A site that mixes positive charge with exposed nonpolar patches poses a double problem: a binder must accommodate arginines and lysines, which are comfortable in water, while covering the prolines and valine beside them. Here that site belongs to a winged helix-turn-helix DNA-binding protein from Achromobacter, and the binder is an 83-residue helical miniprotein.

Target sequence: MPPRNYTYPSILEALEERGDMTHRELTQDLKCSPVTVHANLRKLRDDGKIHICDWLPPKGKGPRTPVYRYGYGRDANKVVQSNEDRNLKKLAWVKARAMRQKLAECQANPFST

Starting binder: HGLSEEELNNLSDEQKQDYLFYTAQRVMALSRSAELFRQMENLATGYMSGDGEDAEKYANMTFVEIVNEMNRLIQEMEALLAQ

Backbone model:
């Protein structure tokens, strides 16, 4: 197997041939790191090659589990929240984006704040 | 330091997944500790999917508890590197 990023096309092939799958199912099918599968699912979604078609109930206290589907499509909608909840979610989203930026800066200098 | 408990609790399910996997990815890139990376990955997959070692324990922890445990492990690693 060449050292190309085979995970990206392998996820596409799996979703097209075997139908809608979760991150866990893809990780088990491809036998690769959950981190690598997540990164490539994000990239595939950003590229418009896959989308979220459904959300499954959480296992225990965890988050709802997205189900991925081959092809361009609109991600499954969440329930419309109250204005107060929407404002809190927007604030949290802005803070989460800032955290991703802080993490990226730490990757450039592992001991910086 | 990071997001407050309230801010963490308000993250969407997608944002929670991104947060945990980005944290695990950062740990591998910065520490090069295979053991710490394995611990981070195990926490994330246990919480999100109920998979891996001690998965039942992690699936029954809150998001804030998982984040606190990840941060504790990262701080432990940083302390070792400072020696």

Nothing here was measured in the laboratory; all structures and effects on binding are computed predictions.

In the starting model, the binder's second and third helices meet a target helix bearing P34, V35, H38, R42 and R45. The binder also reaches target H23 and R24, and the target loop from K61 to R64. Each trial alters the current lead, the best design so far, which at first is the starting binder.

## Trial 1: E41->Q and A59->E

Binder E41, in helix 3, hydrogen-bonds to target S33 and the V35 backbone while resting against P34 and V35. Binder A59, in helix 4, shares a backbone hydrogen bond with target K61. With glutamine and glutamate in their respective places, predicted affinity falls, and no reliable pose emerges. Removing the charge at 41 may weaken its hydrogen bonds, but either change could be responsible.

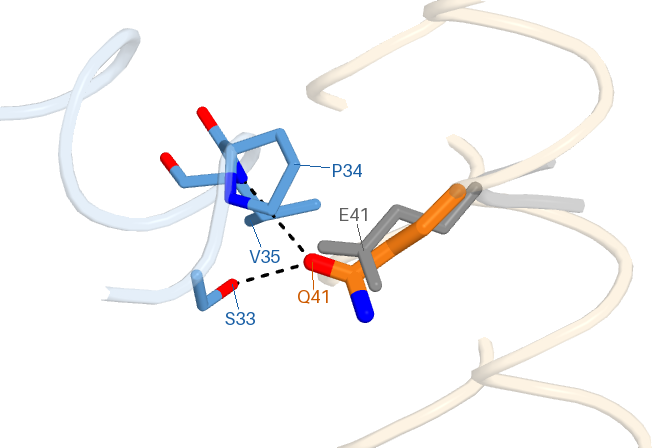
E41->Q beside target S33, P34 and V35, with the old side chain gray, the new one orange and target residues blue. Each close-up shows one of several predicted models, with close polar atoms joined by dashes; the text counts only contacts that most of the models share.

## Trial 2: E41->F

This time binder E41 alone changes, bringing phenylalanine to its place beside target S33, P34 and V35. The calculation strongly disfavors it and cannot place the binder with confidence. A phenyl ring cannot replace the glutamate's hydrogen bonds, which probably matter more here than added nonpolar surface.

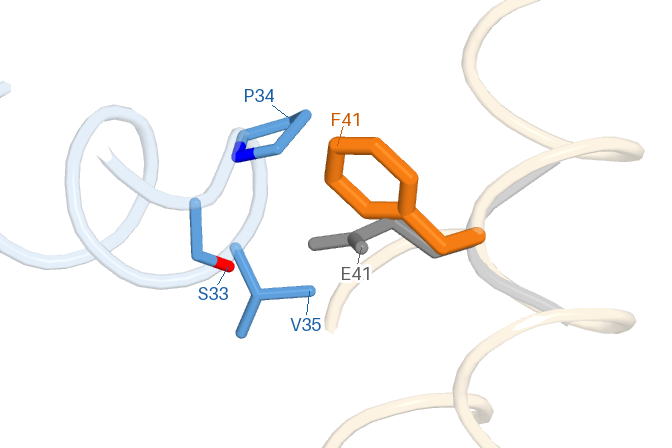
E41->F overlaid on the earlier design's pose, with target S33, P34 and V35.

## Trial 3: Q17->I and Q25->A

Both glutamines lie in binder helix 2. Q17 hydrogen-bonds to the backbone of target R64 and touches P66, while Q25 leans on target V35. Predicted affinity rises sharply, and this variant becomes the current lead.

The new I17 sits against target P63 and P66, and A25 only grazes target V35. The pose shifts too: binder M48 moves from target P63 to H23, and binder R26 and L30 lose contact with target C106 and P110, respectively. Isoleucine plausibly suits the nonpolar proline rings, although the gain cannot be assigned to either change alone.

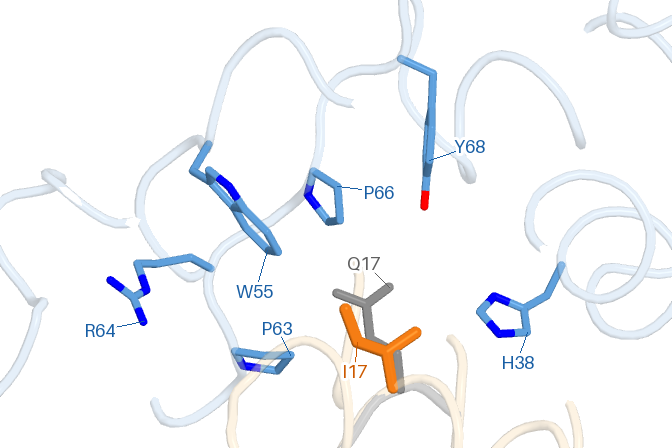
Q17->I among target H38, W55, P63, R64, P66 and Y68.

## Trial 4: F21->Y and D51->E

Binder F21, in helix 2, nestles among target H23, P34, V35 and H38, and the binder's loop residue D51 forms a salt bridge with target R24. Adding a hydroxyl to one and a methylene to the other is expected to reduce affinity greatly. The pose becomes uncertain. The hydroxyl may be hard to bury, or the longer acid may fit poorly; this trial cannot separate the two.

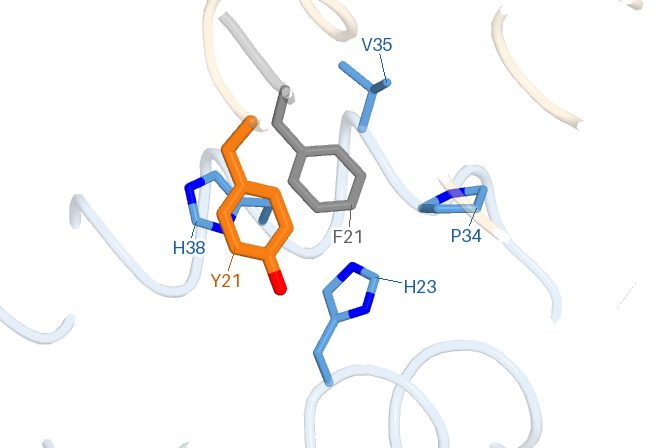
F21->Y overlaid on the earlier pose, with target H23, P34, V35 and H38.

## Trial 5: I17->D

Aspartate replaces binder I17, which lies against target P63 and P66. Predicted affinity drops steeply, leaving no dependable model of the complex. A carboxylate pressed against prolines would give up water without gaining a charged partner, a likely reason for the loss.

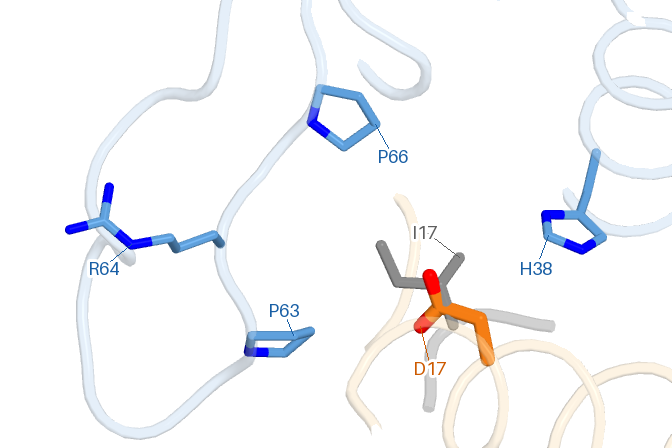
I17->D near target H38, P63, R64 and P66.

## Trial 6: E41->R

In the current lead, binder E41 still hydrogen-bonds to target S33 and contacts P34 and V35. Arginine in its place is heavily disfavored by the calculation, which finds no convincing pose. These target residues lie around the start of a helix, where exposed backbone NH groups generally welcome negative charge, so a long cation is probably a poor match.

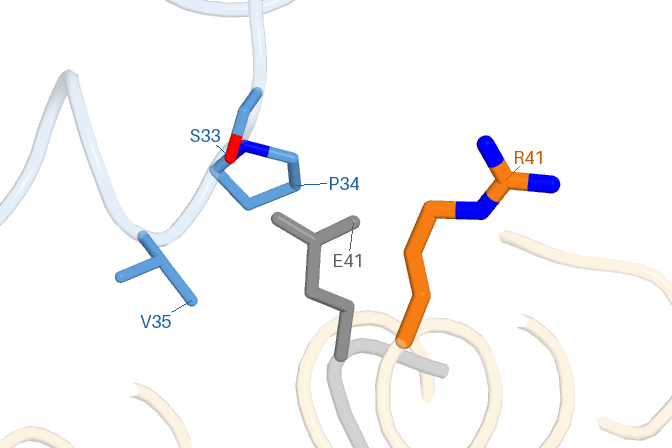
E41->R superimposed on the earlier pose, beside target S33, P34 and V35.

## Trial 7: D13->V and A24->D

Both changes fall in binder helix 2. D13 touches target P63 and holds target R64 through a salt bridge and a hydrogen bond to its backbone, whereas A24 just brushes target V35. Together the changes are expected to reduce affinity severely, and the binder's placement is unresolved. Losing the grip on R64 could be costly, as could putting a charge beside valine.

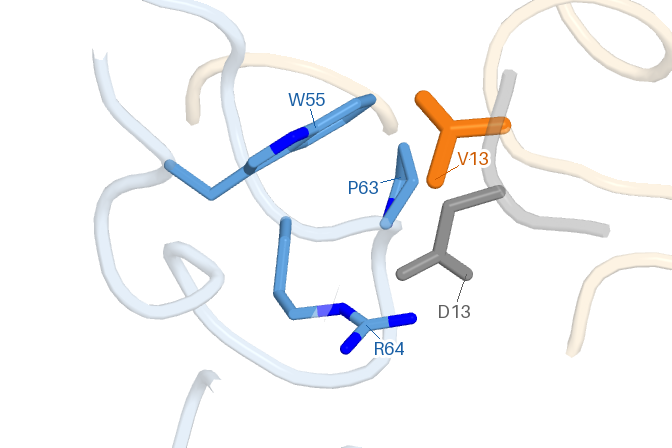
D13->V overlaid on the earlier pose, with target W55, P63 and R64.

## Trial 8: F21->I

Isoleucine replaces the ring of binder F21, which spans target H23, P34, V35 and H38. Predicted affinity falls a long way. I21 reaches only V35 and H38, and other contacts vanish too: binder E41 with target V35, binder T45 with target P34, and binder M48 with target H23. Hydrophobicity alone seems insufficient, and the broad ring may help seat helix 3 as well.

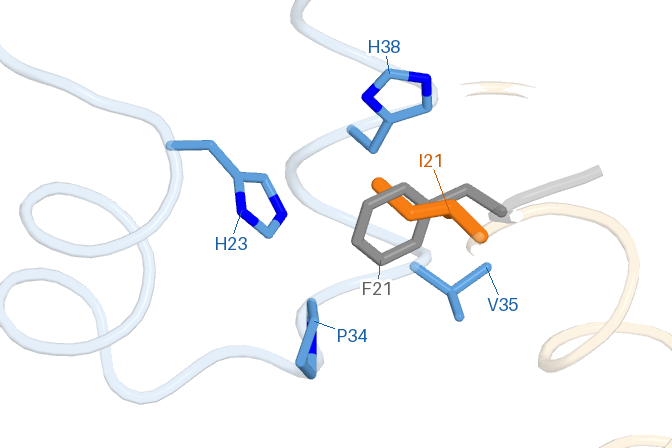
F21->I among target H23, P34, V35 and H38.

## Trial 9: N60->S

Binder N60, in helix 4, makes only glancing contact with target K61. Shortening it to serine leaves predicted affinity essentially unchanged, so the current lead keeps asparagine. S60 skims K61 in the same way, suggesting that neither side chain contributes much.

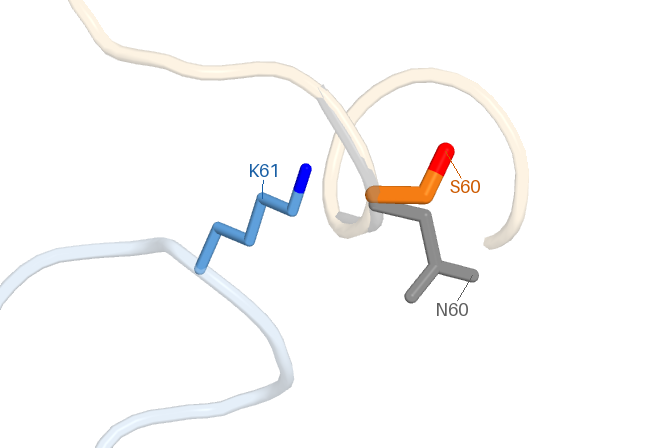
N60->S next to target K61.

## Trial 10: Y47->H

Binder Y47, in helix 3, lies across G62 and P63 of the target loop. Histidine here is expected to reduce affinity by a wide margin. No trustworthy pose is available to explain why, but the smaller, more polar ring may cover this glycine-proline surface less well.

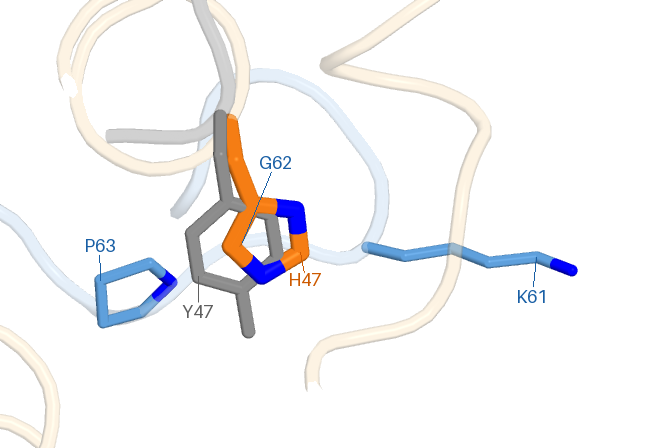
Y47->H laid onto the earlier pose, with target K61, G62 and P63.

## Trial 11: E14->K

This change reverses the charge of binder E14, a helix 2 residue that forms salt bridges with target R42 and R45. Predicted affinity plunges, and the model settles on no clear arrangement. The likely cause is that attraction to the arginines turns into repulsion.

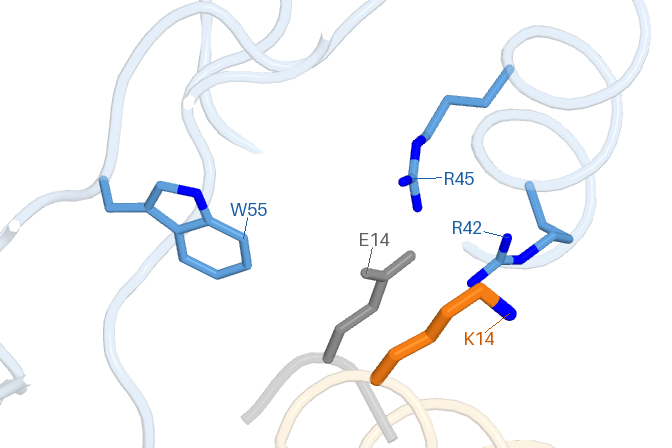
E14->K overlaid on the earlier pose, with target R42, R45 and W55.

## Trial 12: M48->V

Binder M48, in helix 3, rests against target H23 in the current lead. The shorter, branched valine is favored by the calculation and is carried forward. V48 contacts target P63 instead, joining binder D13, I17 and Y47 around that proline. A compact side chain may fit this cluster well while giving up less flexibility on binding than methionine does.

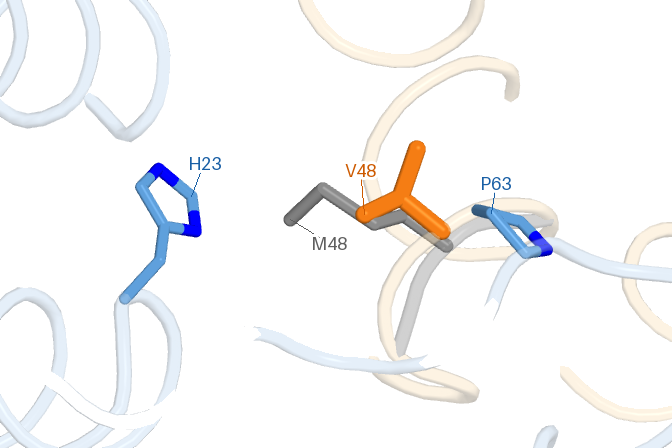
M48->V with target H23 and P63.

## Trial 13: E41->D

Aspartate keeps the charge of binder E41 but shortens its reach toward target S33, P34 and V35. The result is a large fall in predicted affinity. D41 retains the S33 hydrogen bond and the P34 contact but loses V35. Binder T45 also leaves target P34, although binder D51 gains a hydrogen bond to target Q28. Taken with the other variants at 41, this suggests that glutamate's length matters alongside its charge.

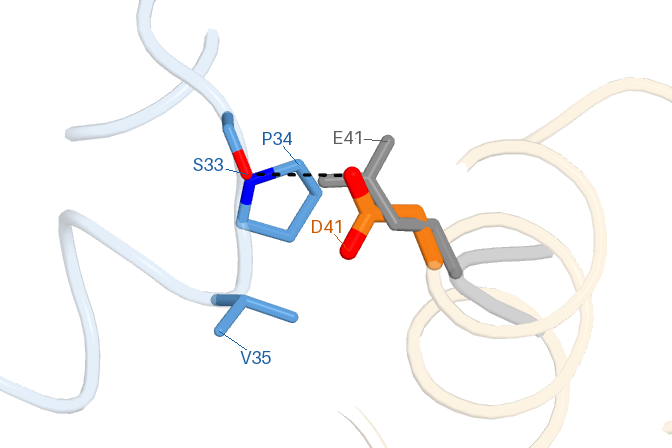
E41->D beside target S33, P34 and V35.

## Trial 14: E14->M and F21->K

Methionine replaces binder E14, the partner of target R42 and R45, while lysine replaces binder F21 amid target H23, P34, V35 and H38. The pair is strongly disfavored by the calculation and yields no reliable pose. One change removes salt bridges and the other brings charge into a largely nonpolar patch, so both could contribute.

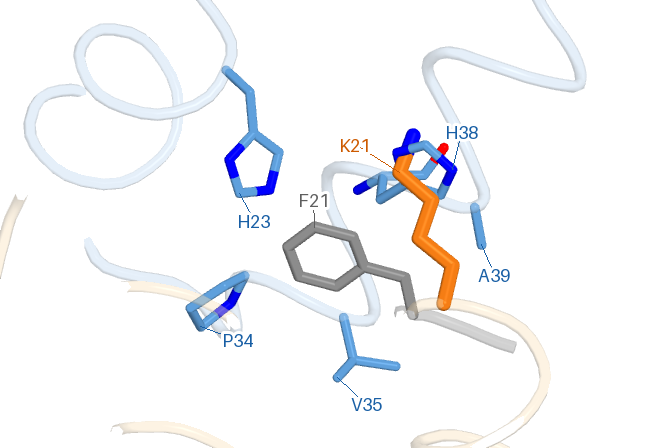
F21->K superimposed on the earlier pose, with target H23, P34, V35, H38 and A39.

## Trial 15: A59->W

Binder A59, whose backbone hydrogen-bonds to that of target K61, becomes tryptophan. Predicted affinity falls markedly. Yet W59 keeps that bond and adds contacts with target K59 and G60, and binder D51 gains a hydrogen bond to target Q28. Meanwhile, the salt bridge from binder D13 to target R64 disappears. The bulky ring may disturb the fit along the target loop, though the contacts only partly explain so large a loss.

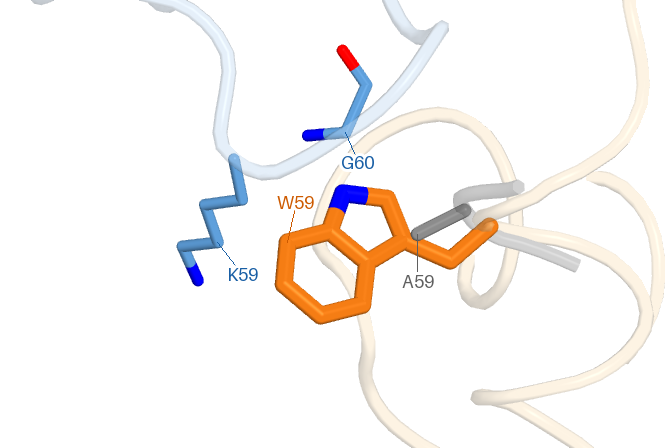
A59->W next to target K59 and G60.

## Trial 16: D13->L

Leucine replaces binder D13, which touches target P63 and engages both the side chain and the backbone of target R64. This is expected to reduce affinity greatly, and the pose is left in doubt. Leucine can make neither polar interaction. With no accompanying change, this trial supports the importance of the aspartate more directly than trial 7 does.

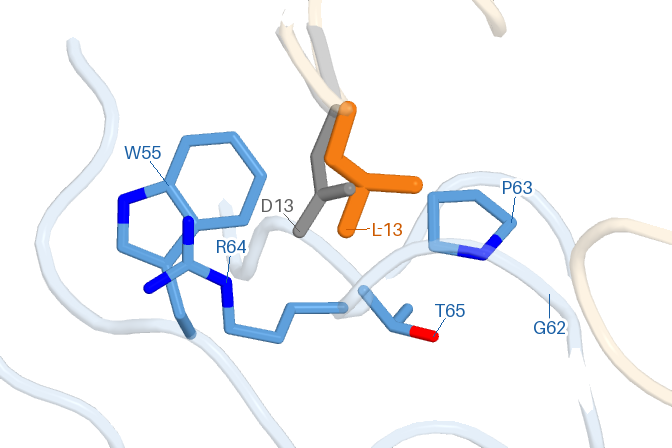
D13->L laid onto the earlier pose, with target W55, G62, P63, R64 and T65.

## Trial 17: S49->F

Binder S49, in helix 3, only skims target H23, R24 and K59. Phenylalanine here is expected to enhance affinity, and the variant becomes the current lead. F49 lies against target H23, R24 and P34. Elsewhere, binder I17 trades target P66 for T65, and binder Y22 reaches target H38. The ring probably fills space that serine leaves open, and aromatic faces generally pair well with histidine, arginine and proline.

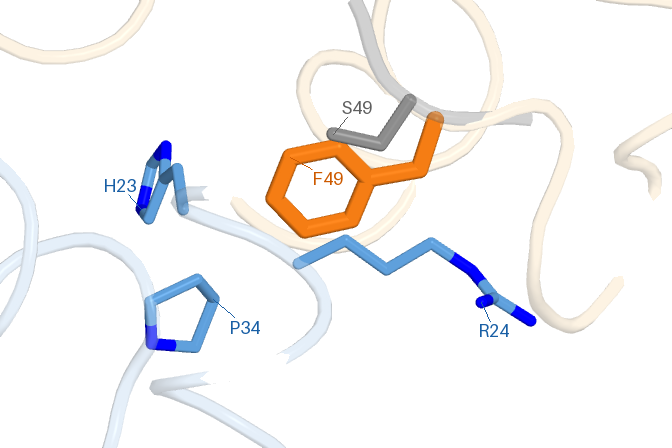
S49->F among target H23, R24 and P34.

## Trial 18: N60->D

Binder N60, still at the fringe of target K61, becomes aspartate. Predicted affinity holds about level, and the change is not kept. D60 makes a backbone hydrogen bond with K61 but no salt bridge. As with serine, the side chain's identity seems to matter little at this edge.

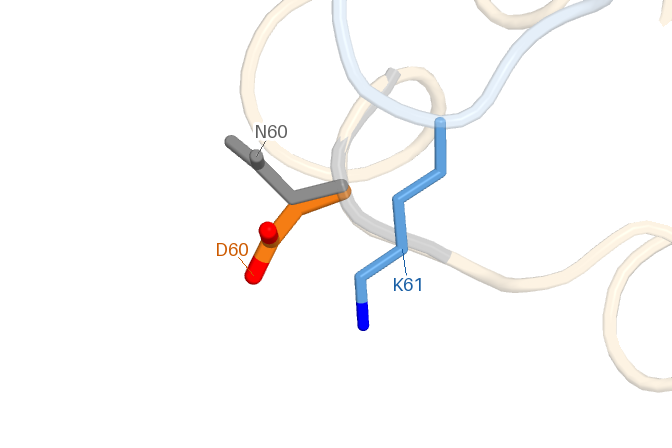
N60->D beside target K61.

## The resulting design

The best design overall is the one from trial 17, carrying Q17->I, Q25->A, M48->V and S49->F. Its predicted affinity is far above that of the start, and its interface is modelled with confidence.

Final sequence: HGLSEEELNNLSDEQKIDYLFYTAARVMALSRSAELFRQMENLATGYVFGDGEDAEKYANMTFVEIVNEMNRLIQEMEALLAQ

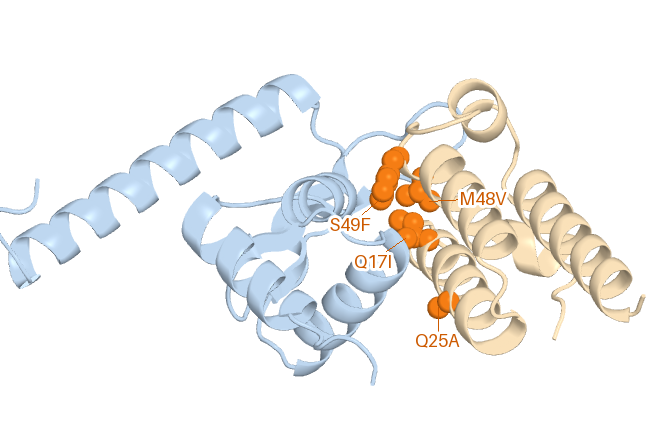
The whole final complex, with the target pale blue, the binder pale orange and the side chains that differ from the start as orange spheres.

## What this target wants

The predictions favor a nonpolar center bordered by precisely placed acids. On the binder, the center takes phenylalanine at 21, against target H23, P34, V35 and H38, and another at 49, against target H23, R24 and P34. Binder I17, Y47 and a compact V48 gather around target P63. Alanine at binder position 25 is compatible with this arrangement, though it is never tested alone.

Around the center, the favored binder residues are aspartate at 13 for target R64, glutamate at 14 for target R42 and R45, and specifically glutamate at 41 for target S33, P34 and V35. Binder D18 and D51 add modelled salt bridges to target R42 and R24, but no trial isolates their value. Alanine serves at binder position 59, where the contact runs through the backbone, and position 60 tolerates the small polar residues tried.

The predictions argue against removing or reversing the binder's charges at 13, 14 and 41, shortening E41, putting an acid at 17, giving up the large rings at 21 and 47, or placing tryptophan at 59. Added bulk is favored at 49, where it appears to fill a gap while leaving the salt bridges intact.